Substitutions in a minibinder against a Lentisphaeria response regulator

The target is a response regulator from a Lentisphaeria bacterium, possibly a single domain of the protein.

Target sequence: MDVVIVDDALLIQMHLKSFFKNVMKYNVVATGNDGIAAVELYKDFKPDLLTLDLSMPNKNGTDALREILEFDPKARVIICSAITDANKITETLNMGACCYIKKPLIFSDPEYILQIKEDIAEALED

Starting binder, 64 residues: MTKLELFEKQMEEYFEILIEYHIEKNKDKPGSEEALRKYIAGIKKFNAEIYADFLEELEEEENQ

Folding the sequences together gives this model.
Amino acid sequence: MDVVIVDDALLIQMHLKSFFKNVMKYNVVATGNDGIAAVELYKDFKPDLLTLDLSMPNKNGTDALREILEFDPKARVIICSAITDANKITETLNMGACCYIKKPLIFSDPEYILQIKEDIAEALED
Amino acid sequence: MTKLELFEKQMEEYFEILIEYHIEKNKDKPGSEEALRKYIAGIKKFNAEIYADFLEELEEEENQ
């Protein structure tokens, strides 16, 4: 499983790299820091999974999701965002995101890690 | 601000978030002070590992 991680926070990138490498045993092939990078990296790498932040400075995270899914309707995009508004969560899932993970990422807690692992595994089965 | 300084700031903010998370999760349970001390030791270890990985990546970027 190849993963692209898109988030403008360096700490989030490192947390997600550690999680995918050590917990999921996936291969992180690239990282990006905005919505333009998200689209470009998806097209370049065609990863099995892309994680996408919505809280990036340029407010185009939802547009990046749309563009990726227009390019590849089978794209597996996981939203990883601090936005907790139910309408936004529902909107991105209805657009075709396969999972929504709320920040903060409590990767110091083994029970939390197990729950996130199970959530991602279930999303990828569909 | 350097990439290192930004990362260190994010680590400090994250540490505070984890403390608040643990306190709220366990506010009504007996033994919360000992549990908090064990939790703090665990997040210091986790954060040290993440910080070491970041420093290694930063050094690799500087050598390109």

Nothing here was measured in a laboratory; every structure and every effect on binding is a computed prediction.

1. Changing the binder's phenylalanine 7 to leucine and isoleucine 50 to valine is predicted to impair binding. In the starting design, Phe7 on the first helix rests against target Leu10, Leu11 and Met14, while Ile50 on the second helix meets target His15. The mutant cannot be placed reliably on the target, so its contacts are unknown. Both substitutions shrink a hydrophobic side chain and may leave the interface underfilled. The starting design remains the incumbent, the best design so far.

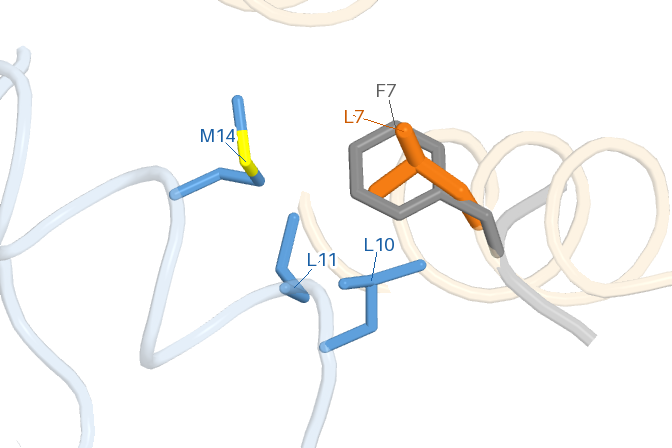
Phenylalanine 7 to leucine beside target Leu10, Leu11 and Met14, with the old side chain in gray, the new one in orange and target residues in blue. Throughout, dashed lines are the polar contacts of just the one model drawn; the text counts only contacts that most of the models share.

2. Isoleucine 17 to serine, together with glutamate 57 to lysine, is predicted to impair binding severely. The binder's Ile17 covers Pro104 in a target loop, and its Glu57 lies against target Met14 while forming a salt bridge with target Lys17. No dependable binding geometry emerges for the mutant. Serine offers proline little nonpolar surface, and lysine would put a positive charge near another, so either could be responsible. Neither is kept.

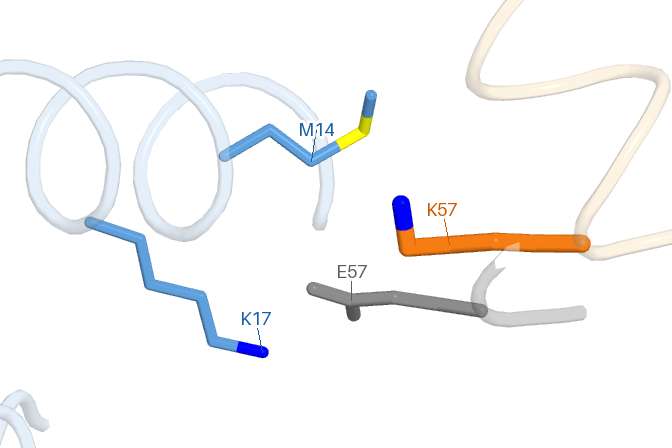
Glutamate 57 to lysine, shown with target Met14 and Lys17.

3. With isoleucine 50 changed to leucine and phenylalanine 54 to isoleucine, binding is predicted to be greatly impaired. These positions lie one turn apart on the binder's second helix, where Ile50 touches target His15 and Phe54 spans target Leu10 and Met14. The mutant's placement is too uncertain for contacts to be assigned. Both replacements are hydrophobic, which suggests that shape and reach matter here as well as nonpolar character. The incumbent stands.

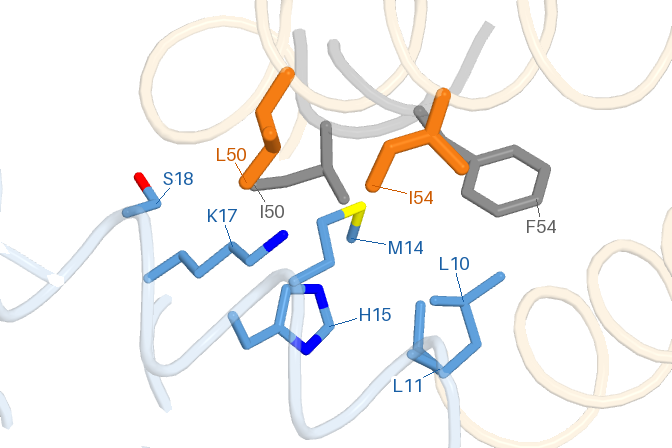
Isoleucine 50 to leucine and phenylalanine 54 to isoleucine, near target Leu10, Met14 and His15.

4. The next mutant, leucine 6 to phenylalanine with glutamine 10 to asparagine, is predicted to impair binding. The binder's Leu6 only grazes target Leu10, and Phe6 finds no consistent partner. Its Gln10 hydrogen-bonds to the backbone of target Leu10 and Leu11, whereas Asn10 retains only the packing against Leu11. Asparagine carries the same amide on a side chain one carbon shorter and probably cannot reach the backbone. Binder Lys3 also leaves target Leu10, and new packing by binder Tyr14, Tyr39 and Ile50 does not make up the difference. The pair is dropped.

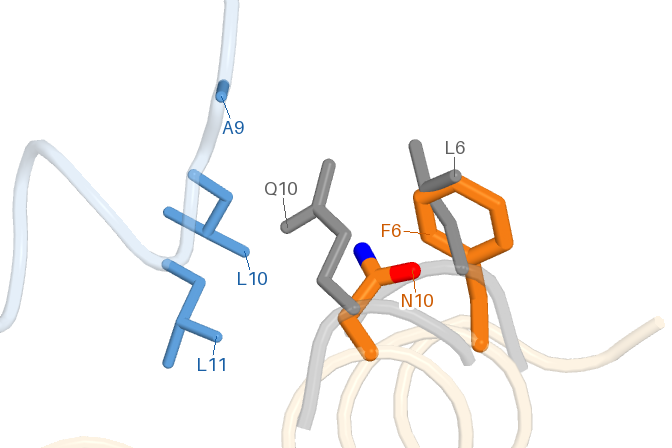
Glutamine 10 to asparagine and leucine 6 to phenylalanine, with target Ala9, Leu10 and Leu11.

5. On its own, glutamate 57 to tryptophan is predicted to impair binding. The new ring keeps the contact with target Met14 and reaches target Leu10, but the salt bridge to target Lys17 disappears, as does the contact between binder Lys3 and target Leu10. The charge pair appears to be worth more than added hydrophobic surface, a reading consistent with the earlier lysine mutant. Glu57 stays.

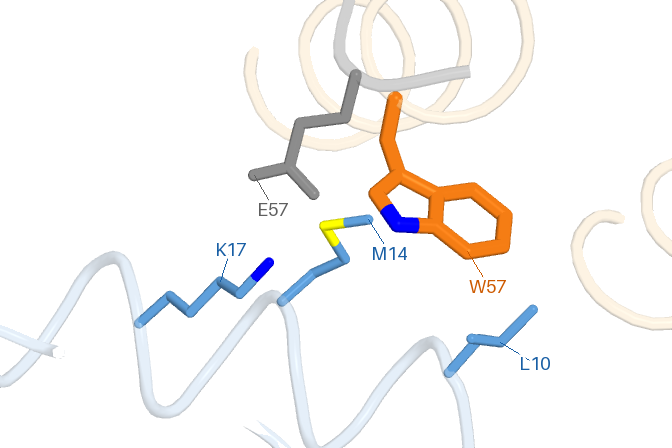
Glutamate 57 to tryptophan, next to target Leu10, Met14 and Lys17.

6. Tyrosine 14 to methionine plus isoleucine 17 to glutamate is predicted to leave binding about unchanged. The binder's Tyr14 lies against target Leu11, His15 and Leu105 and hydrogen-bonds to the backbone of Leu105 and Phe107. Methionine gives up those bonds but preserves the packing and extends it to target Pro104, which binder Glu17 also still touches. Elsewhere, binder Gln10 and Leu18 gain packing, and binder Lys25 loses its salt bridge to target Asp109. Nonpolar contact may be offsetting the lost polar bonds. With no clear gain, the incumbent is retained.

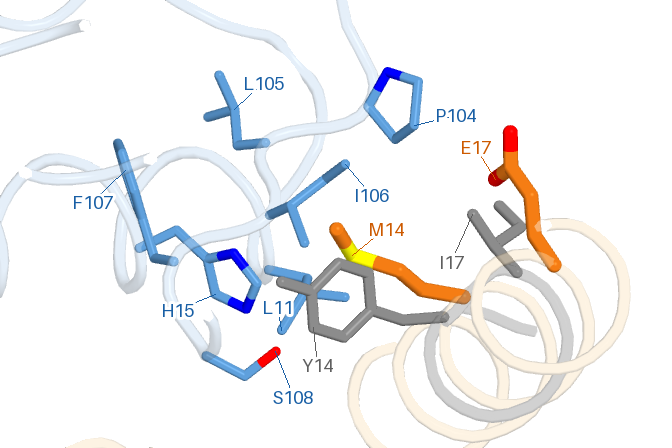
Tyrosine 14 to methionine and isoleucine 17 to glutamate, with target Leu11, His15 and the Pro104 to Ser108 segment.

7. Converting tyrosine 39 to phenylalanine and phenylalanine 46 to tyrosine is predicted to improve binding. Both lie on the binder's second helix. Position 39 trades a hydrogen bond to target Ser108 for packing against target Ile106, a natural partner for a nonpolar ring. Tyr46 meets target His15, Phe107 and Ser108, just as Phe46 does. Binder Leu18 shifts from target Ile106 to Pro104, Leu6 and Gln10 gain packing on target Leu10 and Ala9 respectively, and Lys25 loses its bridge to target Asp109. Better nonpolar coverage may explain the gain, though the two substitutions cannot be separated. This mutant becomes the incumbent.

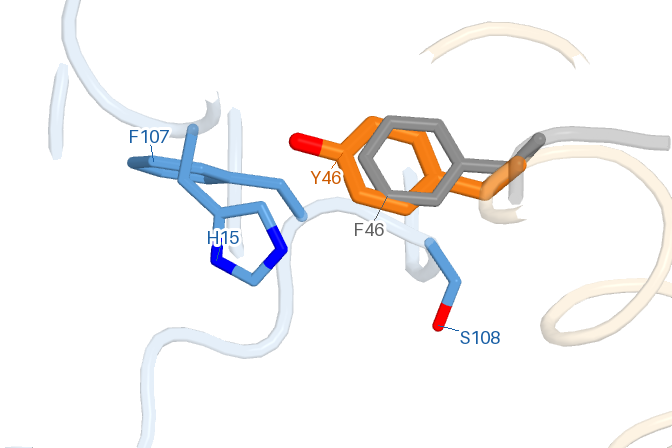
Phenylalanine 46 to tyrosine, facing target His15, Phe107 and Ser108.

8. For tyrosine 14 to arginine with phenylalanine 54 to methionine, the prediction is sharply impaired binding. Binder Arg14 keeps contact with target Leu11 but loses the tyrosine's packing on His15 and its hydrogen bond to the Leu105 backbone. Binder Met54 holds target Met14 but no longer reaches Leu10. Since methionine is tolerated at position 14 without the hydrogen bonds, the likelier problems are lost packing and a charge in largely nonpolar surroundings. Both substitutions are discarded.

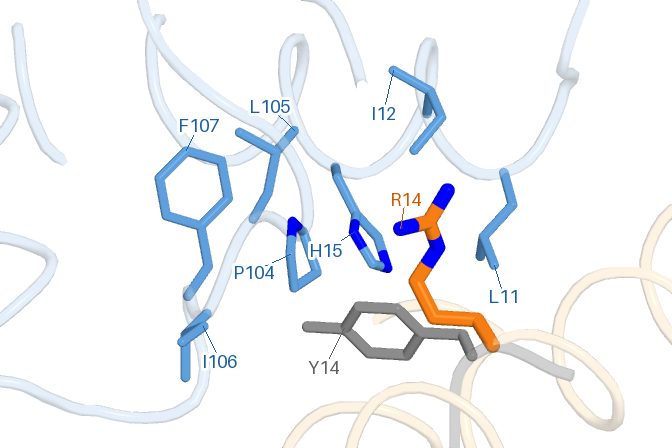
Tyrosine 14 to arginine, with target Leu11, His15, Leu105 and neighboring residues.

9. Phenylalanine 7 to tyrosine, paired with phenylalanine 54 to valine, is predicted to impair binding. In the incumbent, each ring touches both Leu10 and Met14 of the target. Binder Tyr7 keeps target Leu10 and Leu11 but loses Met14, while Val54 keeps only Met14. Binder Lys3 and Leu6 also come away from target Leu10, and Glu57 stops packing against target Lys17. An added hydroxyl and a much smaller side chain plausibly loosen the cover over this hydrophobic patch. The phenylalanines are retained.

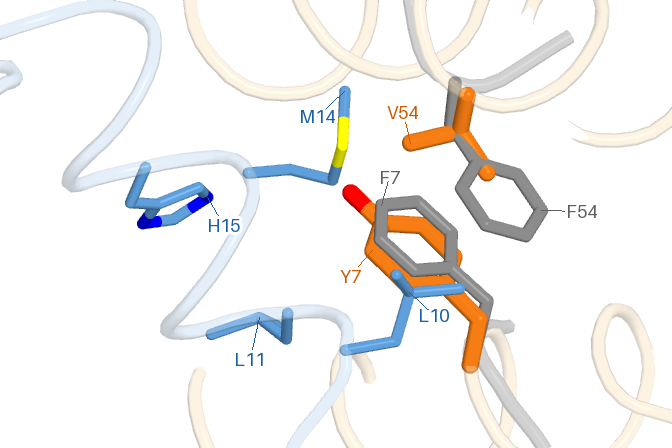
Phenylalanine 7 to tyrosine and phenylalanine 54 to valine, around target Leu10, Leu11 and Met14.

10. Little change in binding is predicted for lysine 3 to arginine combined with methionine 11 to alanine. Binder Arg3 only brushes target Leu10, against which the lysine packs. Binder Ala11 still touches target Leu11, so a long side chain seems unnecessary there. Nearby, binder Tyr14 gains target Ile12 and Pro104, and Tyr21 reaches that proline as Ile17 leaves it. The incumbent is not replaced.

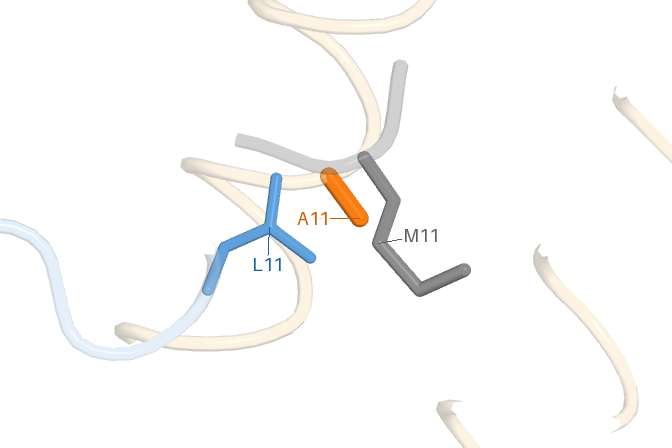
Methionine 11 to alanine, beside target Leu11.

11. Tyrosine 46 to leucine with aspartate 53 to asparagine is predicted to have essentially no effect on binding. Binder Leu46 reaches the same target residues as the tyrosine: His15, Phe107 and Ser108. The site therefore appears to need hydrophobic bulk more than a ring or hydroxyl. Binder position 53 has only marginal contact with target Met14 in either form. Binder Leu18 moves from target Pro104 to Ile106 and Ser108, Tyr21 gains a hydrogen bond to target Asp109, and Leu6 loses target Leu10. Neither substitution is carried forward.

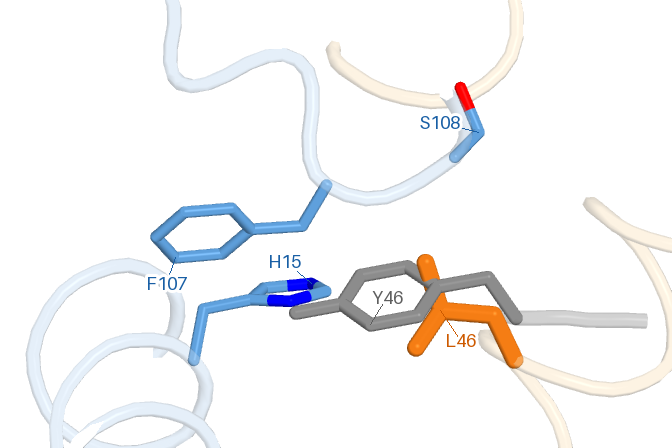
Tyrosine 46 to leucine, with target His15, Phe107 and Ser108.

12. The single substitution glutamine 10 to arginine is predicted to impair binding. Binder Arg10 still lies against target Leu11, but gives up the contact with Ala9 and the hydrogen bonds to the backbone of Leu10 and Leu11. Binder Leu6, Phe54 and Glu57 also lose packing, although Tyr46 gains a hydrogen bond to target His15. Both the shorter asparagine and the longer arginine forfeit the backbone bonds, suggesting that glutamine has the length and polar group this site requires. Gln10 is kept.

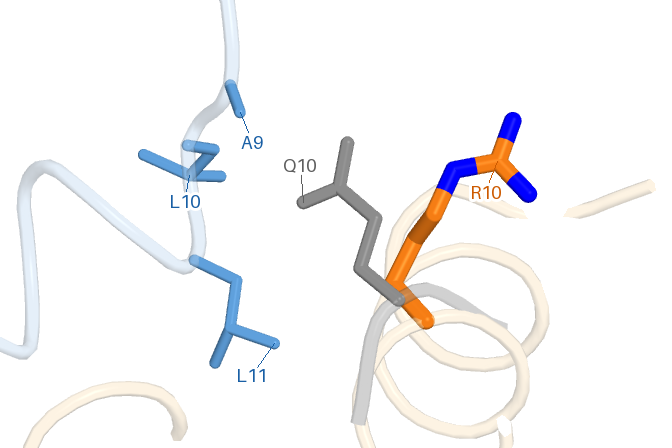
Glutamine 10 to arginine, near target Ala9, Leu10 and Leu11.

13. Replacing isoleucine 17 with methionine and isoleucine 43 with glutamine is predicted to improve binding. Binder Met17 maintains the contact with target Pro104. On the second helix, Ile43 scarcely reaches target Ser108, whereas Gln43 hydrogen-bonds to it, giving the serine a polar partner in place of the earlier Tyr39. Binder Tyr14 adds target Ile12 and Pro104, and Tyr21 also meets the proline, while Glu57 loses packing on target Lys17. The new bond and the fuller enclosure of the proline could both contribute. This mutant takes over as the incumbent.

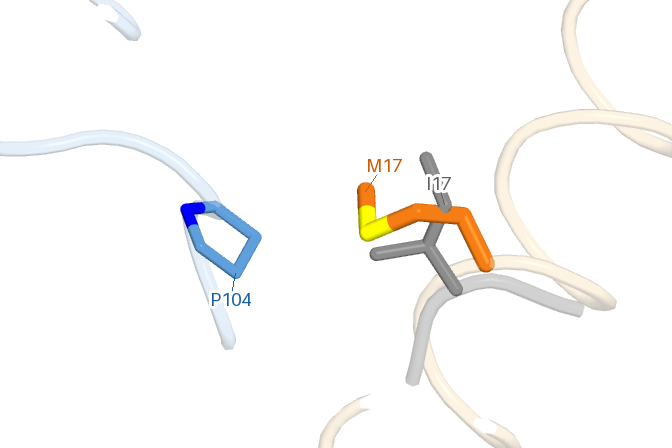
Isoleucine 17 to methionine, against target Pro104.

14. Lysine 3 to phenylalanine, made alone, is predicted to impair binding severely. Near the start of the binder's first helix, the lysine packs against target Leu10, but the ring makes only glancing contact. Binder Ile50 also loses target His15. Arginine has similarly slight contact without a penalty in its paired mutant, so the contacts do not explain a drop this large. The position may prefer a flexible, positively charged residue. Lys3 remains.

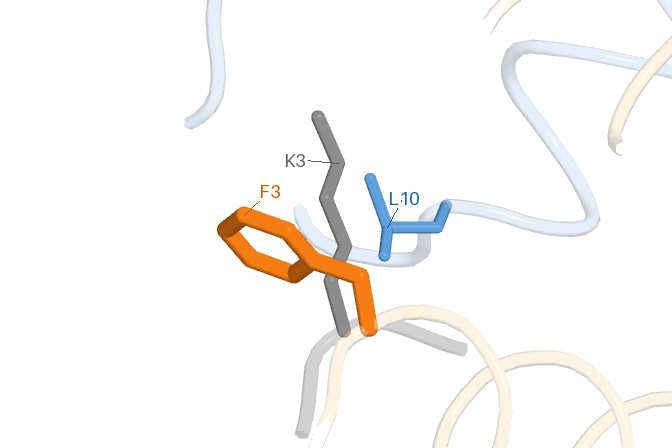
Lysine 3 to phenylalanine, beside target Leu10.

15. Methionine 11 to glutamine, also made alone, is predicted to improve binding. Both side chains lie against target Leu11, and no contact changes elsewhere, so the gain can be assigned to this substitution but is not explained by the contacts. Together with the tolerance of alanine, it suggests that the position does not need a large hydrophobic residue. The mutant is the new incumbent.

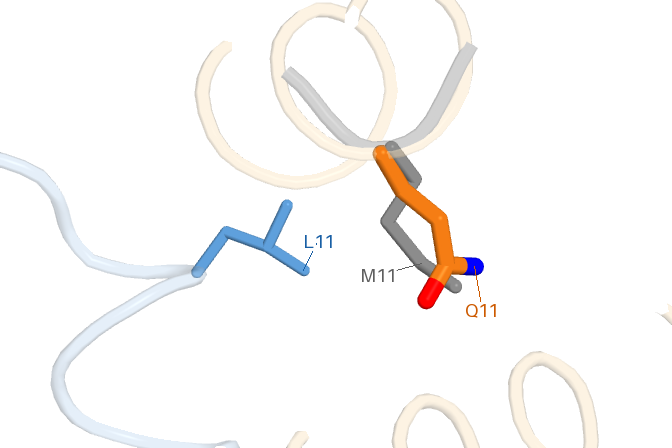
Methionine 11 to glutamine, next to target Leu11.

16. Tyrosine 21 to tryptophan with tyrosine 46 to threonine is predicted to impair binding substantially. Binder Trp21 keeps target Ile106 but loses Pro104, and Thr46 keeps target Ser108 but loses His15 and Phe107. Threonine is probably too small for a site that phenylalanine, tyrosine and leucine all fill, though the tryptophan may share the blame. Binder Leu6 and Phe7 also lose target Leu10, and Gln10 loses its bond to the target Leu11 backbone. New contacts from binder Asn47 and Ile50 do not compensate, and the incumbent stands.

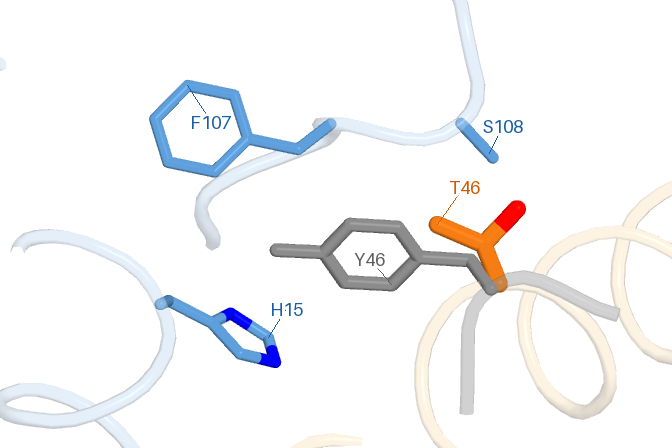
Tyrosine 46 to threonine, with target His15, Phe107 and Ser108.

The best design overall is mutant 15, which has a confidently modelled interface and is predicted to bind far better than the start. It carries methionine 11 to glutamine, isoleucine 17 to methionine, tyrosine 39 to phenylalanine, isoleucine 43 to glutamine and phenylalanine 46 to tyrosine.

Final sequence: MTKLELFEKQQEEYFEMLIEYHIEKNKDKPGSEEALRKFIAGQKKYNAEIYADFLEELEEEENQ

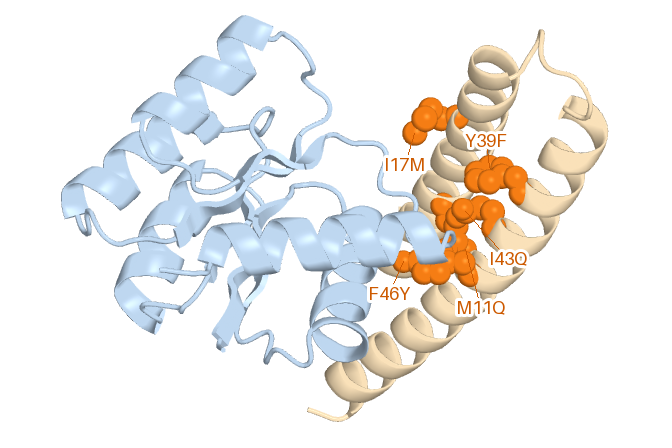
The whole final complex, with the target in pale blue, the binder in pale orange and side chains that differ from the start as orange spheres.

The predictions favor a binder that covers two neighboring target surfaces, the helix bearing Leu10, Leu11, Met14 and His15 and the loop from Pro104 to Ser108. Against the helix, they favor phenylalanines at binder positions 7 and 54 and isoleucine at 50, although these were only varied in pairs. Binder positions 14 and 46 bridge helix and loop and suit sizeable, uncharged side chains, with tyrosine serving at both and methionine and leucine respectively tolerated. In the best design, binder Met17, Leu18, Tyr21 and Phe39 cover target Pro104 and Ile106.

The favored polar contacts are binder Gln10 to the backbone of target Leu10 and Leu11, binder Glu57 to target Lys17 and, less certainly, binder Gln43 to target Ser108. Glutamine is preferred to methionine at binder position 11. Single substitutions argue against phenylalanine at binder position 3, arginine at 10 and tryptophan at 57. Paired ones also caution against shrinking the side chains at 7, 10, 46 and 54, or placing a positive charge at 14 or 57.